Our target is ATP synthase subunit delta from a Marinimicrobia bacterium: MQSNYKYAKTLFDLSKQTNSVNKIKNELKAVAYLYNKVSAFRLVLITKRINAENKSNIICNALNKFEPLIVEFVLILIKNNQTNNLLDIIMRFNNMCSADSNMNKISVTTASKLNDSQLDNIANIIYSKIGFKPEIDQFTDSELIGGIKLRIGNKIFDNSVSYQINQLKKTLHNM

We start from this 65-residue minibinder: RRRRREELLKKLQELFKAMVEKFRRMMDAGEDEESWEEVVEPYDEDLEEKLEEVFELLDEEDEEE

Predicted structure:
């Protein structure tokens, strides 16, 4: 269980470093499909009757059009006798992808509920700063003493924090 | 005998490569998972047969030792 997490975390971190998370995710979906639906593919990976060198040759040749990171990842699992855990490791990778996608979610907390026009204005301002359209979750906190609490992924007020706050304040004041 | 084992393993390797390359082309074309089954299903019996031949050869080698 802990080793499955470490394999998935390592693969996820490397895929982020190479800006290939989405490609890796899609190719892992294909590998999981082959493992689940092609019994010979699964058996070659998990059998103890074929040595690691021959398994590695089969896998390297079969997946030669896949990202090298995926091929090396499967080869490492073969060498460490962890291929029976492949699906669990892929599942954990997918969970990490989903959590990372939520970094493009934006939480807006205000003392009173914003209307749709105010939310659209905020989304447009943030879009102009981060280059993609955010998914906004609106919350209210009656104990909030003035202003807006903005959260973007793991970072609060990414890039020019004071400027972003001032622009949002101007937007809300004009309403 | 060793040579025959290597030949069977190489044939198994080539059959897997053929299946996965076809599967990859389907994937790159944007086809969905239902379409993926149509590509891999024709290879199922051939792959299982070749793998069984490899296992039978390995069993023969164990019995001779």
């Amino acid at each position: 269980m802990q080793s499955n997490y470490k394999y998935a975390k390592t693969l996820f971190d490397l895929s982020k470093q190479t800006n290939s998370v989405n490609k890796i995710k899609n190719e892992l979906k294909a590998v999981a499909y082959l493992y689940n639906k092609v019994s010979a593919f699964r058996l070659v990976l998990i059998t103890k009757r074929i040595n690691a060198e021959n398994k590695s040759n089969i896998i390297c040749n079969a997946l030669n059009k896949f990202e090298p990171l995926i091929v090396e990842f499967v080869l490492i699992l073969i060498k460490n006798n962890q291929t029976n855990n492949l699906l669990d490791i892929i599942m954990r990778f997918n969970n990490m992808c989903s959590a990372d996608s939520n970094m493009n979610k934006i939480s807006v907390t205000t003392a009173s509920k914003l209307n749709d026009s105010q939310l659209d204005n905020i989304a447009n301002i943030i879009y102009s700063k981060i280059g993609f359209k955010p998914e906004i979750d609106q919350f209210t906190d009656s104990e909030l003493i003035g202003g807006i609490k903005l959260r973007i992924g793991n970072k609060i007020f990414d890039n020019s924090v004071s400027y972003q706050i001032n622009q949002l304040k101007k937007t809300l004041h004009n309403m | 005998r060793r040579r025959r084992r290597e030949e069977l393993l190489k044939k198994l390797q080539e059959l897997f490569k053929a299946m996965v390359e076809k599967f990859r082309r389907m994937m790159d074309a944007g086809e969905d998972e239902e379409s993926w089954e149509e590509v891999v299903e024709p290879y199922d019996e051939d792959l299982e047969e070749k793998l069984e031949e490899v296992f039978e050869l390995l069993d023969e080698e164990d019995e001779e030792e």

The site is mostly helical. The binder lays two helices across a hydrophobic patch that includes the target's Tyr33, Leu34, Val38, Phe41, Val44 and Ile58, flanked by its charged Glu27 and Arg49. Nobody has measured binding here; every structure and outcome we discuss is a computer prediction. Each design mutates the best sequence so far, which we call the parent sequence.

## Design 1

We begin with Leu9Asn, Glu37Pro and Phe55Trp. On the target, Leu9 touches Asn54, Glu37 makes a backbone hydrogen bond to Tyr33, and Phe55 lies against Leu43, Thr47, Arg49 and Ile50.

Set beside the starting sequence, this variant is predicted to be the weaker binder. It has no reliable bound pose. Proline may disturb the binder's second helix, but we cannot single out any mutation.

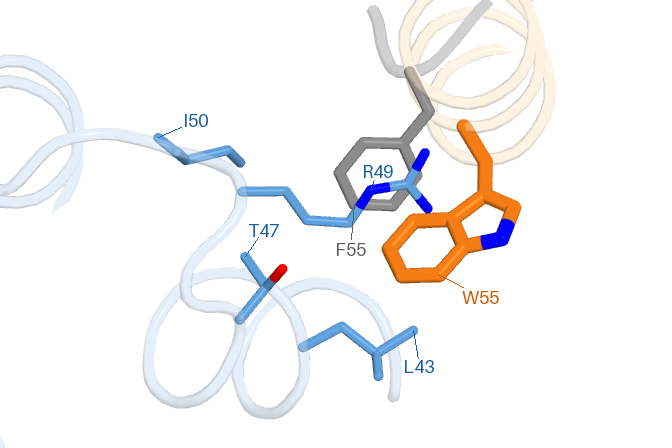
Phe55Trp beside target Leu43, Thr47, Arg49 and Ile50, with the old side chain gray, the new one orange and target residues blue. In every panel, a dashed line is a polar contact in that particular model; the text goes by what most predictions agree on, which may be fewer bonds.

## Design 2

Met27Tyr changes a residue in the binder's first helix that touches target Ala30.

In silico, affinity improves greatly over the parent sequence. The tyrosine keeps that contact, reaches target Asn26 and Lys29, and hydrogen bonds to both the backbone and side chain of Asn26. The likely benefit is a ring that covers more surface while carrying a hydroxyl suited to a polar neighbor. We carry Tyr27 forward.

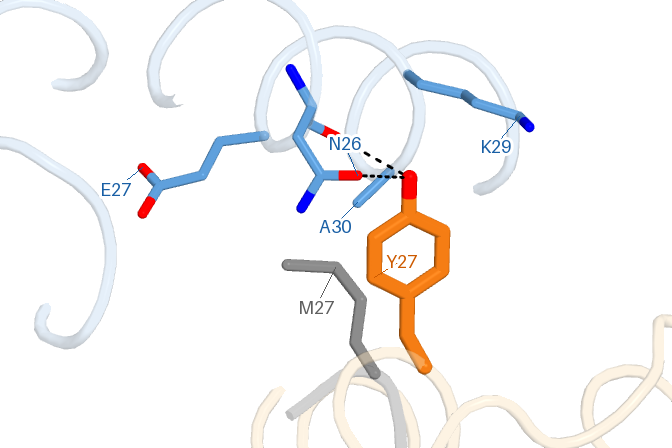
Met27Tyr with target Asn26, Glu27, Lys29 and Ala30.

## Design 3

Now take Phe16Leu. This first-helix phenylalanine sits among target Ala40, Phe41, Val44 and Ile58.

In the prediction, the mutation seems to hurt binding. Leucine keeps target Phe41 and picks up Ala62, but loses the others. It is probably too small to span the same hydrophobic surface, and Phe16 stays.

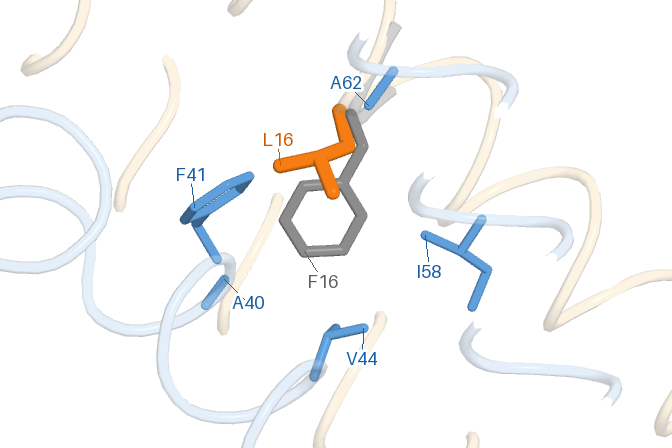
Phe16Leu among target Ala40, Phe41, Val44, Ile58 and Ala62.

## Design 4

Here Phe16Val comes with Glu21Asn and Asp44Tyr. Phe16 occupies the patch we just saw, Glu21 grazes target Asn64 and Lys65, and Asp44, on the second helix, touches target Val38 and hydrogen bonds to Ser39 and Ala40.

These mutations are expected to leave the binder far less able to bind. No dependable pose emerges, so lost packing and lost hydrogen bonds are only possible causes. We keep none of them.

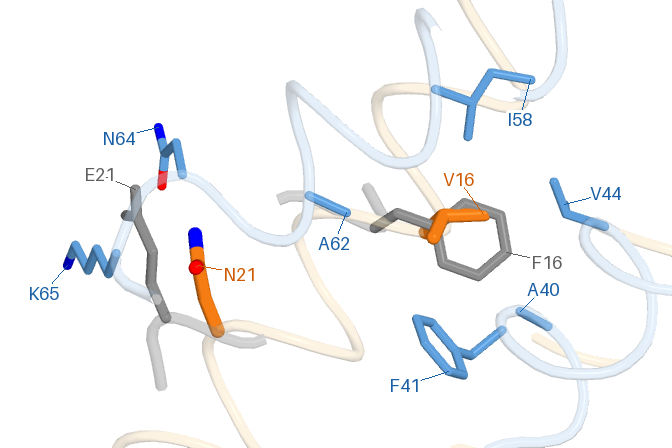
Phe16Val and Glu21Asn, with target residues including Phe41, Ile58, Asn64 and Lys65.

## Design 5

Phe55Leu replaces the second-helix ring that meets target Leu43, Thr47, Arg49 and Ile50.

With it in place, modelled binding is weaker than for the parent sequence. Leucine still reaches target Arg49 and Ile50, but gives up Leu43, Thr47 and a backbone hydrogen bond to Arg49. Its shorter reach plausibly costs something in this background, and Phe55 stays.

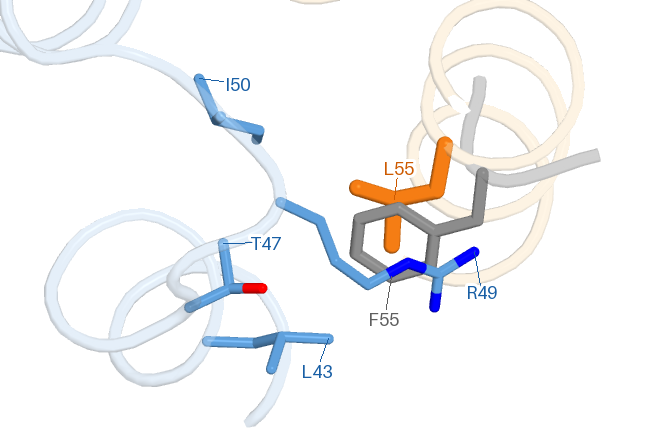
Phe55Leu against target Leu43, Thr47, Arg49 and Ile50.

## Design 6

Leu47Arg alters a second-helix leucine that rests on target Ala40.

The variant is predicted to be a much weaker binder than the parent sequence, and cannot be placed on the target with confidence. A long, charged side chain may be hard to accommodate against a nonpolar surface, where it would have to shed water. We keep Leu47.

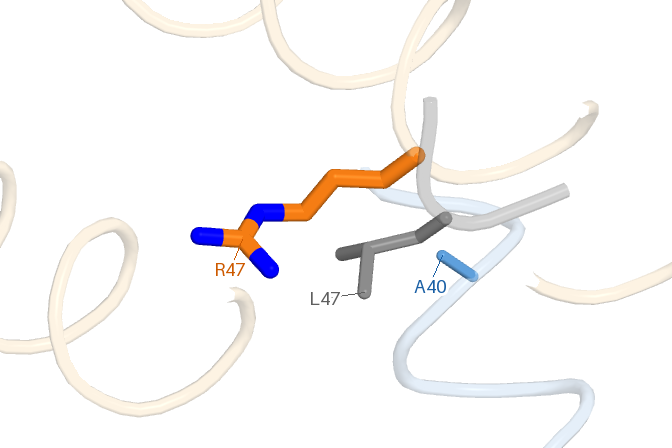
Leu47Arg next to target Ala40.

## Design 7

This design combines Glu14Asp, Glu37Met and Leu58Ile. Glu14 has no lasting contact with the target, Glu37 has its backbone hydrogen bond to target Tyr33, and Leu58 leans on target Arg49.

Computed affinity improves over the parent sequence. Met37 keeps the hydrogen bond and adds packing against target Lys37, while Asp14 stays off the interface and Ile58 only brushes it. Methionine lying along the lysine's hydrocarbon stem is a reasonable explanation, though this design does not isolate it. All three go forward.

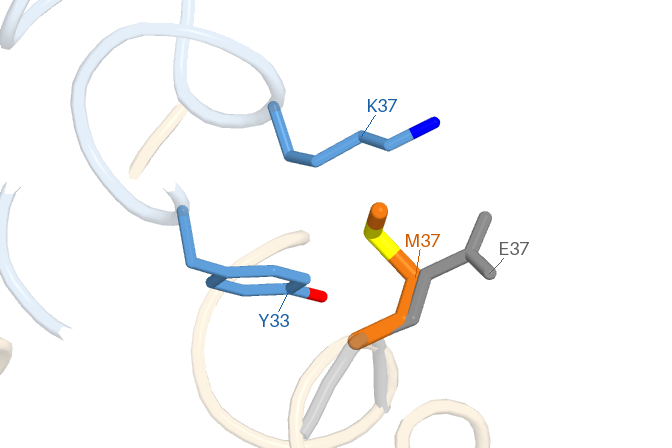
Glu37Met with target Tyr33 and Lys37.

## Design 8

Phe23Val changes a first-helix residue that contacts target Ala30, Tyr33 and Leu34.

This seems to hurt predicted binding badly. Valine reaches only target Leu34, and the binder's Tyr27 loses its hydrogen bond to the side chain of target Asn26. The ring probably both covers this patch and supports its neighbor one turn along. Phe23 stays.

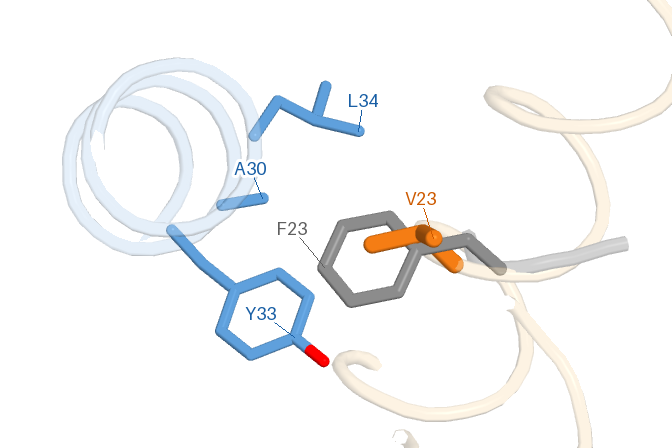
Phe23Val facing target Ala30, Tyr33 and Leu34.

## Design 9

Lys17Ala shortens a first-helix side chain that touches target Asn61.

The binder is expected to be about as able to bind as before. Alanine still touches that asparagine, suggesting that the lysine's length and charge add little. The parent sequence is unchanged.

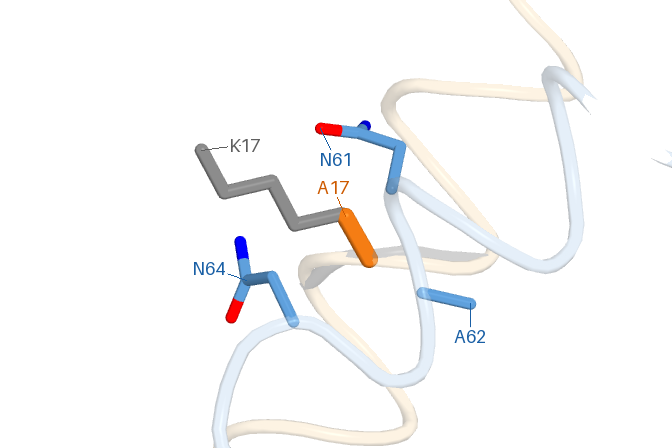
Lys17Ala near target Asn61, Ala62 and Asn64.

## Design 10

Consider Phe16Val, Met37Lys and Phe55Leu together. The two rings cover the patches around target Phe41 and Leu43, respectively, and Met37 meets target Tyr33 and Lys37.

With these in place, predicted binding is far weaker than for the parent sequence. Val16 retains only target Ile58, and Leu55 only target Arg49 and Ile50. The new lysine finds no stable partner, perhaps repelled by the target's Lys37. All three positions lose contacts, so we cannot apportion the blame, and we discard the set.

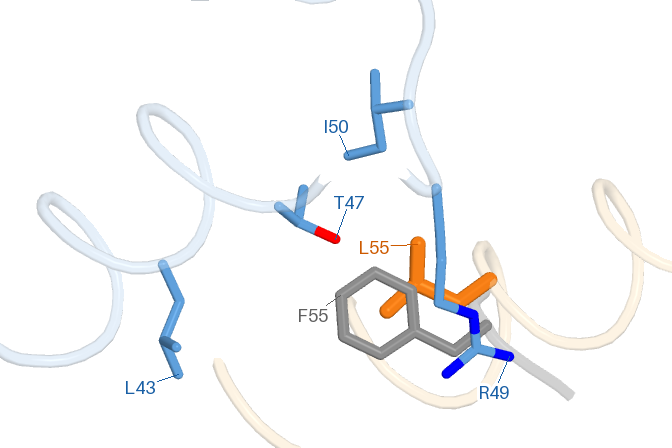
Phe55Leu with target Leu43, Thr47, Arg49 and Ile50.

## Design 11

Phe16Leu returns alone, now in the parent sequence that carries Met37. The ring still contacts target Ala40, Phe41, Val44 and Ile58.

The variant is the weaker binder in the prediction. Leucine again settles against only target Phe41 and Ala62, which supports the idea that the ring's breadth is useful. We keep Phe16.

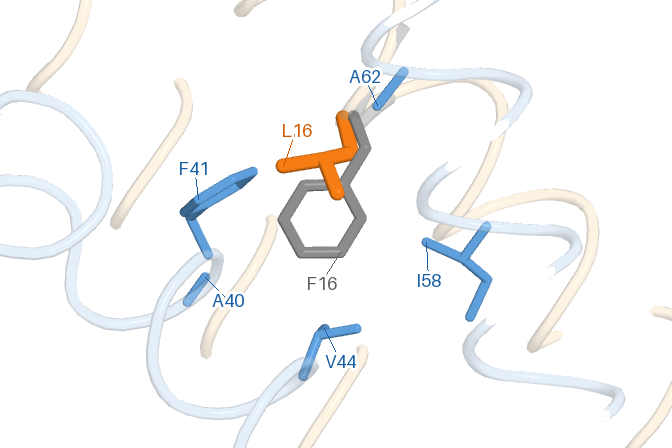
Phe16Leu beside target Ala40, Phe41, Val44, Ile58 and Ala62.

## Design 12

Glu33Val sits early in the binder's second helix, where the glutamate lies against target Tyr33.

In silico, affinity declines sharply. Valine hardly reaches the tyrosine. Glutamate's longer chain may pack better, and it suits a helix better than beta-branched valine, but the contacts alone do not explain so large a drop. Glu33 stays.

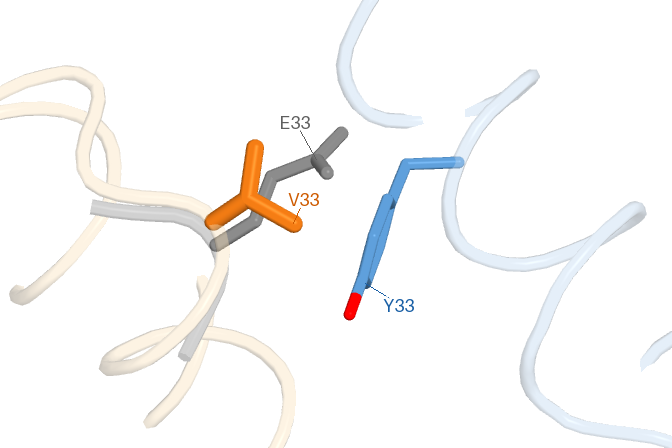
Glu33Val next to target Tyr33.

## Design 13

Met37Val changes the residue that packs against target Lys37 and makes a backbone hydrogen bond to target Tyr33.

The mutation seems to do great harm to modelled binding. Both interactions disappear, leaving a glancing touch on the tyrosine. A short, branched side chain probably cannot lie where methionine does, and we keep Met37.

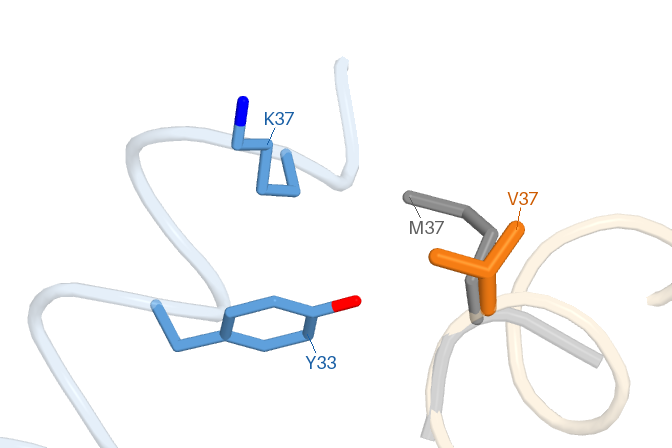
Met37Val with target Tyr33 and Lys37.

## Design 14

Further along the second helix comes Leu51Val. The leucine nestles among target Ala40, Leu43 and Val44.

This is expected to leave the binder much less able to bind. Of those target residues, valine holds only Leu43. It is just one carbon smaller, so reach appears to matter as well as hydrophobicity. Leu51 stays.

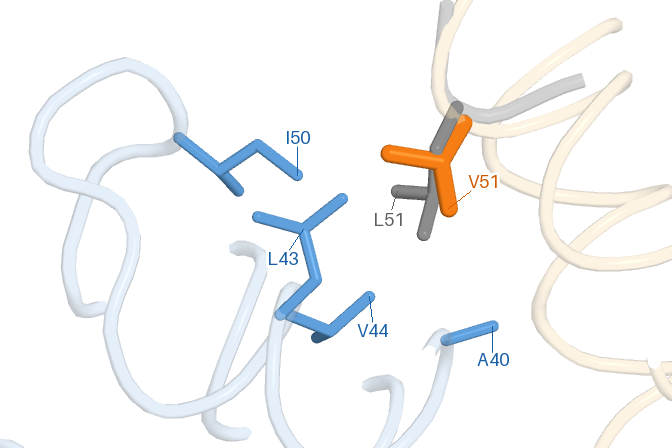
Leu51Val among target Ala40, Leu43, Val44 and Ile50.

## Design 15

Now Phe16Leu is joined by Met37Glu and Asp44Gln. Phe16 covers the patch around target Phe41, Met37 meets target Tyr33 and Lys37, and Asp44 hydrogen bonds to the target backbone at Ser39 and Ala40.

With all three, computed binding is about the same as for the parent sequence, which we retain. Leu16 shows its reduced footprint, and Glu37 keeps only the backbone bond to target Tyr33. Gln44 touches target Val38 and hydrogen bonds to the backbone of target Lys37. Since Phe16Leu alone is unfavorable, its companions presumably compensate, perhaps through that new bond.

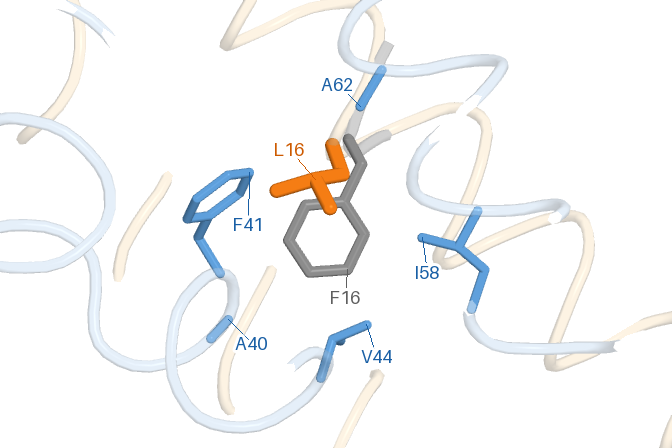
Phe16Leu with target Ala40, Phe41, Val44, Ile58 and Ala62.

## Design 16

Phe23Tyr adds a hydroxyl to the ring that contacts target Ala30, Tyr33 and Leu34.

Compared with the parent sequence, this is predicted to be the weaker binder. The new tyrosine hydrogen bonds to the backbone of target Ala30 but loses contact with target Tyr33. Accommodating the hydroxyl may shift the ring, costing more than the bond repays. Phe23 stays.

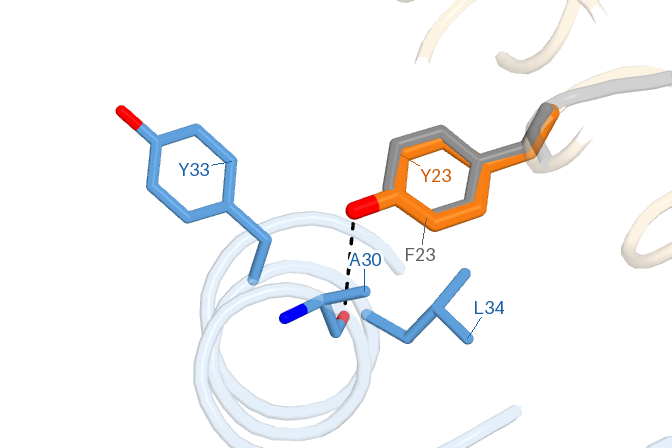
Phe23Tyr facing target Ala30, Tyr33 and Leu34.

## Design 17

Here we have Arg24Lys, Val40Ile and Asp44Gln. Arg24 forms a salt bridge with target Glu27, touches Phe66 and hydrogen bonds to the backbone of Lys65. Val40 rests on target Val38, and Asp44 bonds to the target backbone at Ser39 and Ala40.

In silico, affinity improves over the parent sequence. Lys24 preserves the arginine's interactions and adds packing on target Lys65, Ile40 extends to target Tyr33, and Gln44 only skims the surface. The binder's Glu21 also engages target Asn64 and Lys65. Fuller packing may explain the gain, but the credit belongs to the set, and all three go forward.

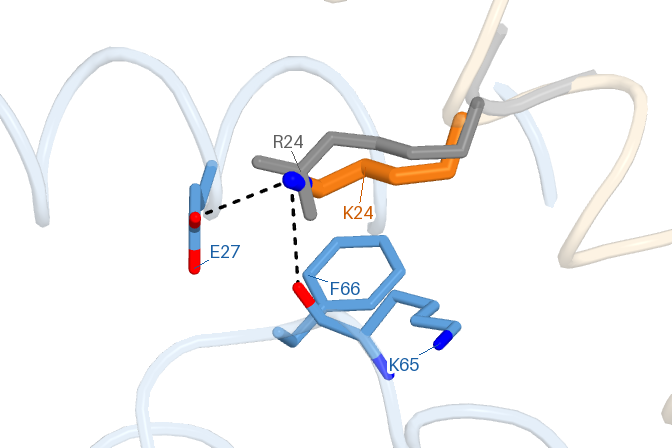
Arg24Lys with target Glu27, Lys65 and Phe66.

## Design 18

Arg25Ala and Asp32Ser accompany Phe55Leu. Neither Arg25, in the binder's first helix, nor Asp32, in its loop, has a steady target partner. Phe55 meets target Leu43, Thr47, Arg49 and Ile50.

Together they seem not to matter for predicted binding. Leu55 again keeps only target Arg49 and Ile50, and the contacts do not explain why that is tolerated here. The other mutations or the newer background may offset it. We keep the parent sequence.

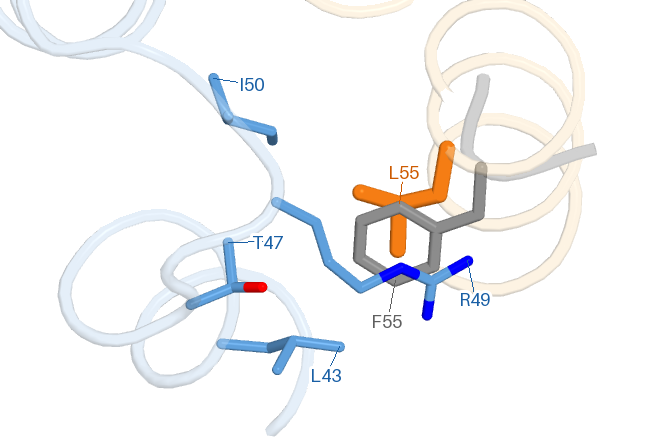
Phe55Leu beside target Leu43, Thr47, Arg49 and Ile50.

## What this target wants

The best overall is design 17, predicted to bind far better than the start, with a confidently modelled interface. It carries Glu14Asp, Arg24Lys, Met27Tyr, Glu37Met, Val40Ile, Asp44Gln and Leu58Ile.

Here is its sequence: RRRRREELLKKLQDLFKAMVEKFKRMYDAGEDEESWMEVIEPYQEDLEEKLEEVFELIDEEDEEE

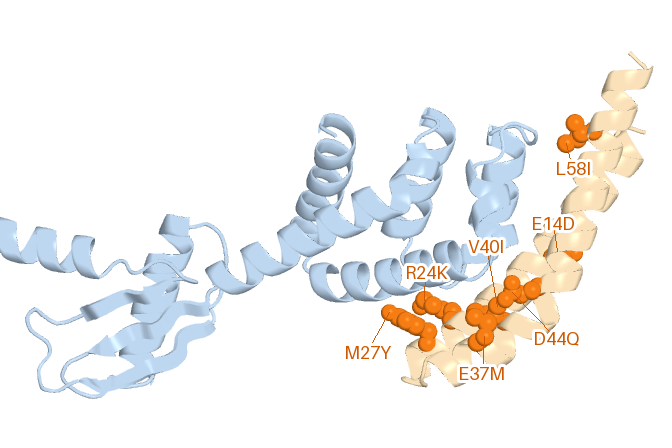
The final complex, with the target pale blue, the binder pale orange and side chains that differ from the start as orange spheres.

The predictions favor broad hydrophobic side chains at the heart of the interface: phenylalanine at binder positions 16 and 23, and leucine at 51. Phenylalanine is also the safer choice at 55, although leucine is tolerated there or at 16 in certain combinations. The clearest single gain is tyrosine at 27, which pairs packing with hydrogen bonding to target Asn26.

Around target Tyr33, they favor side chains with reach: the binder's Glu33 and, on evidence partly or wholly from combined mutations, Met37 and Ile40. A positive residue at binder position 24 maintains the salt bridge to target Glu27, while position 17 accepts alanine.

They argue against valine at binder positions 23, 33, 37 and 51, and probably 16. They also disfavor putting charged or polar groups against the hydrophobic surface, whether an arginine at binder position 47 or a hydroxyl on the ring at 23.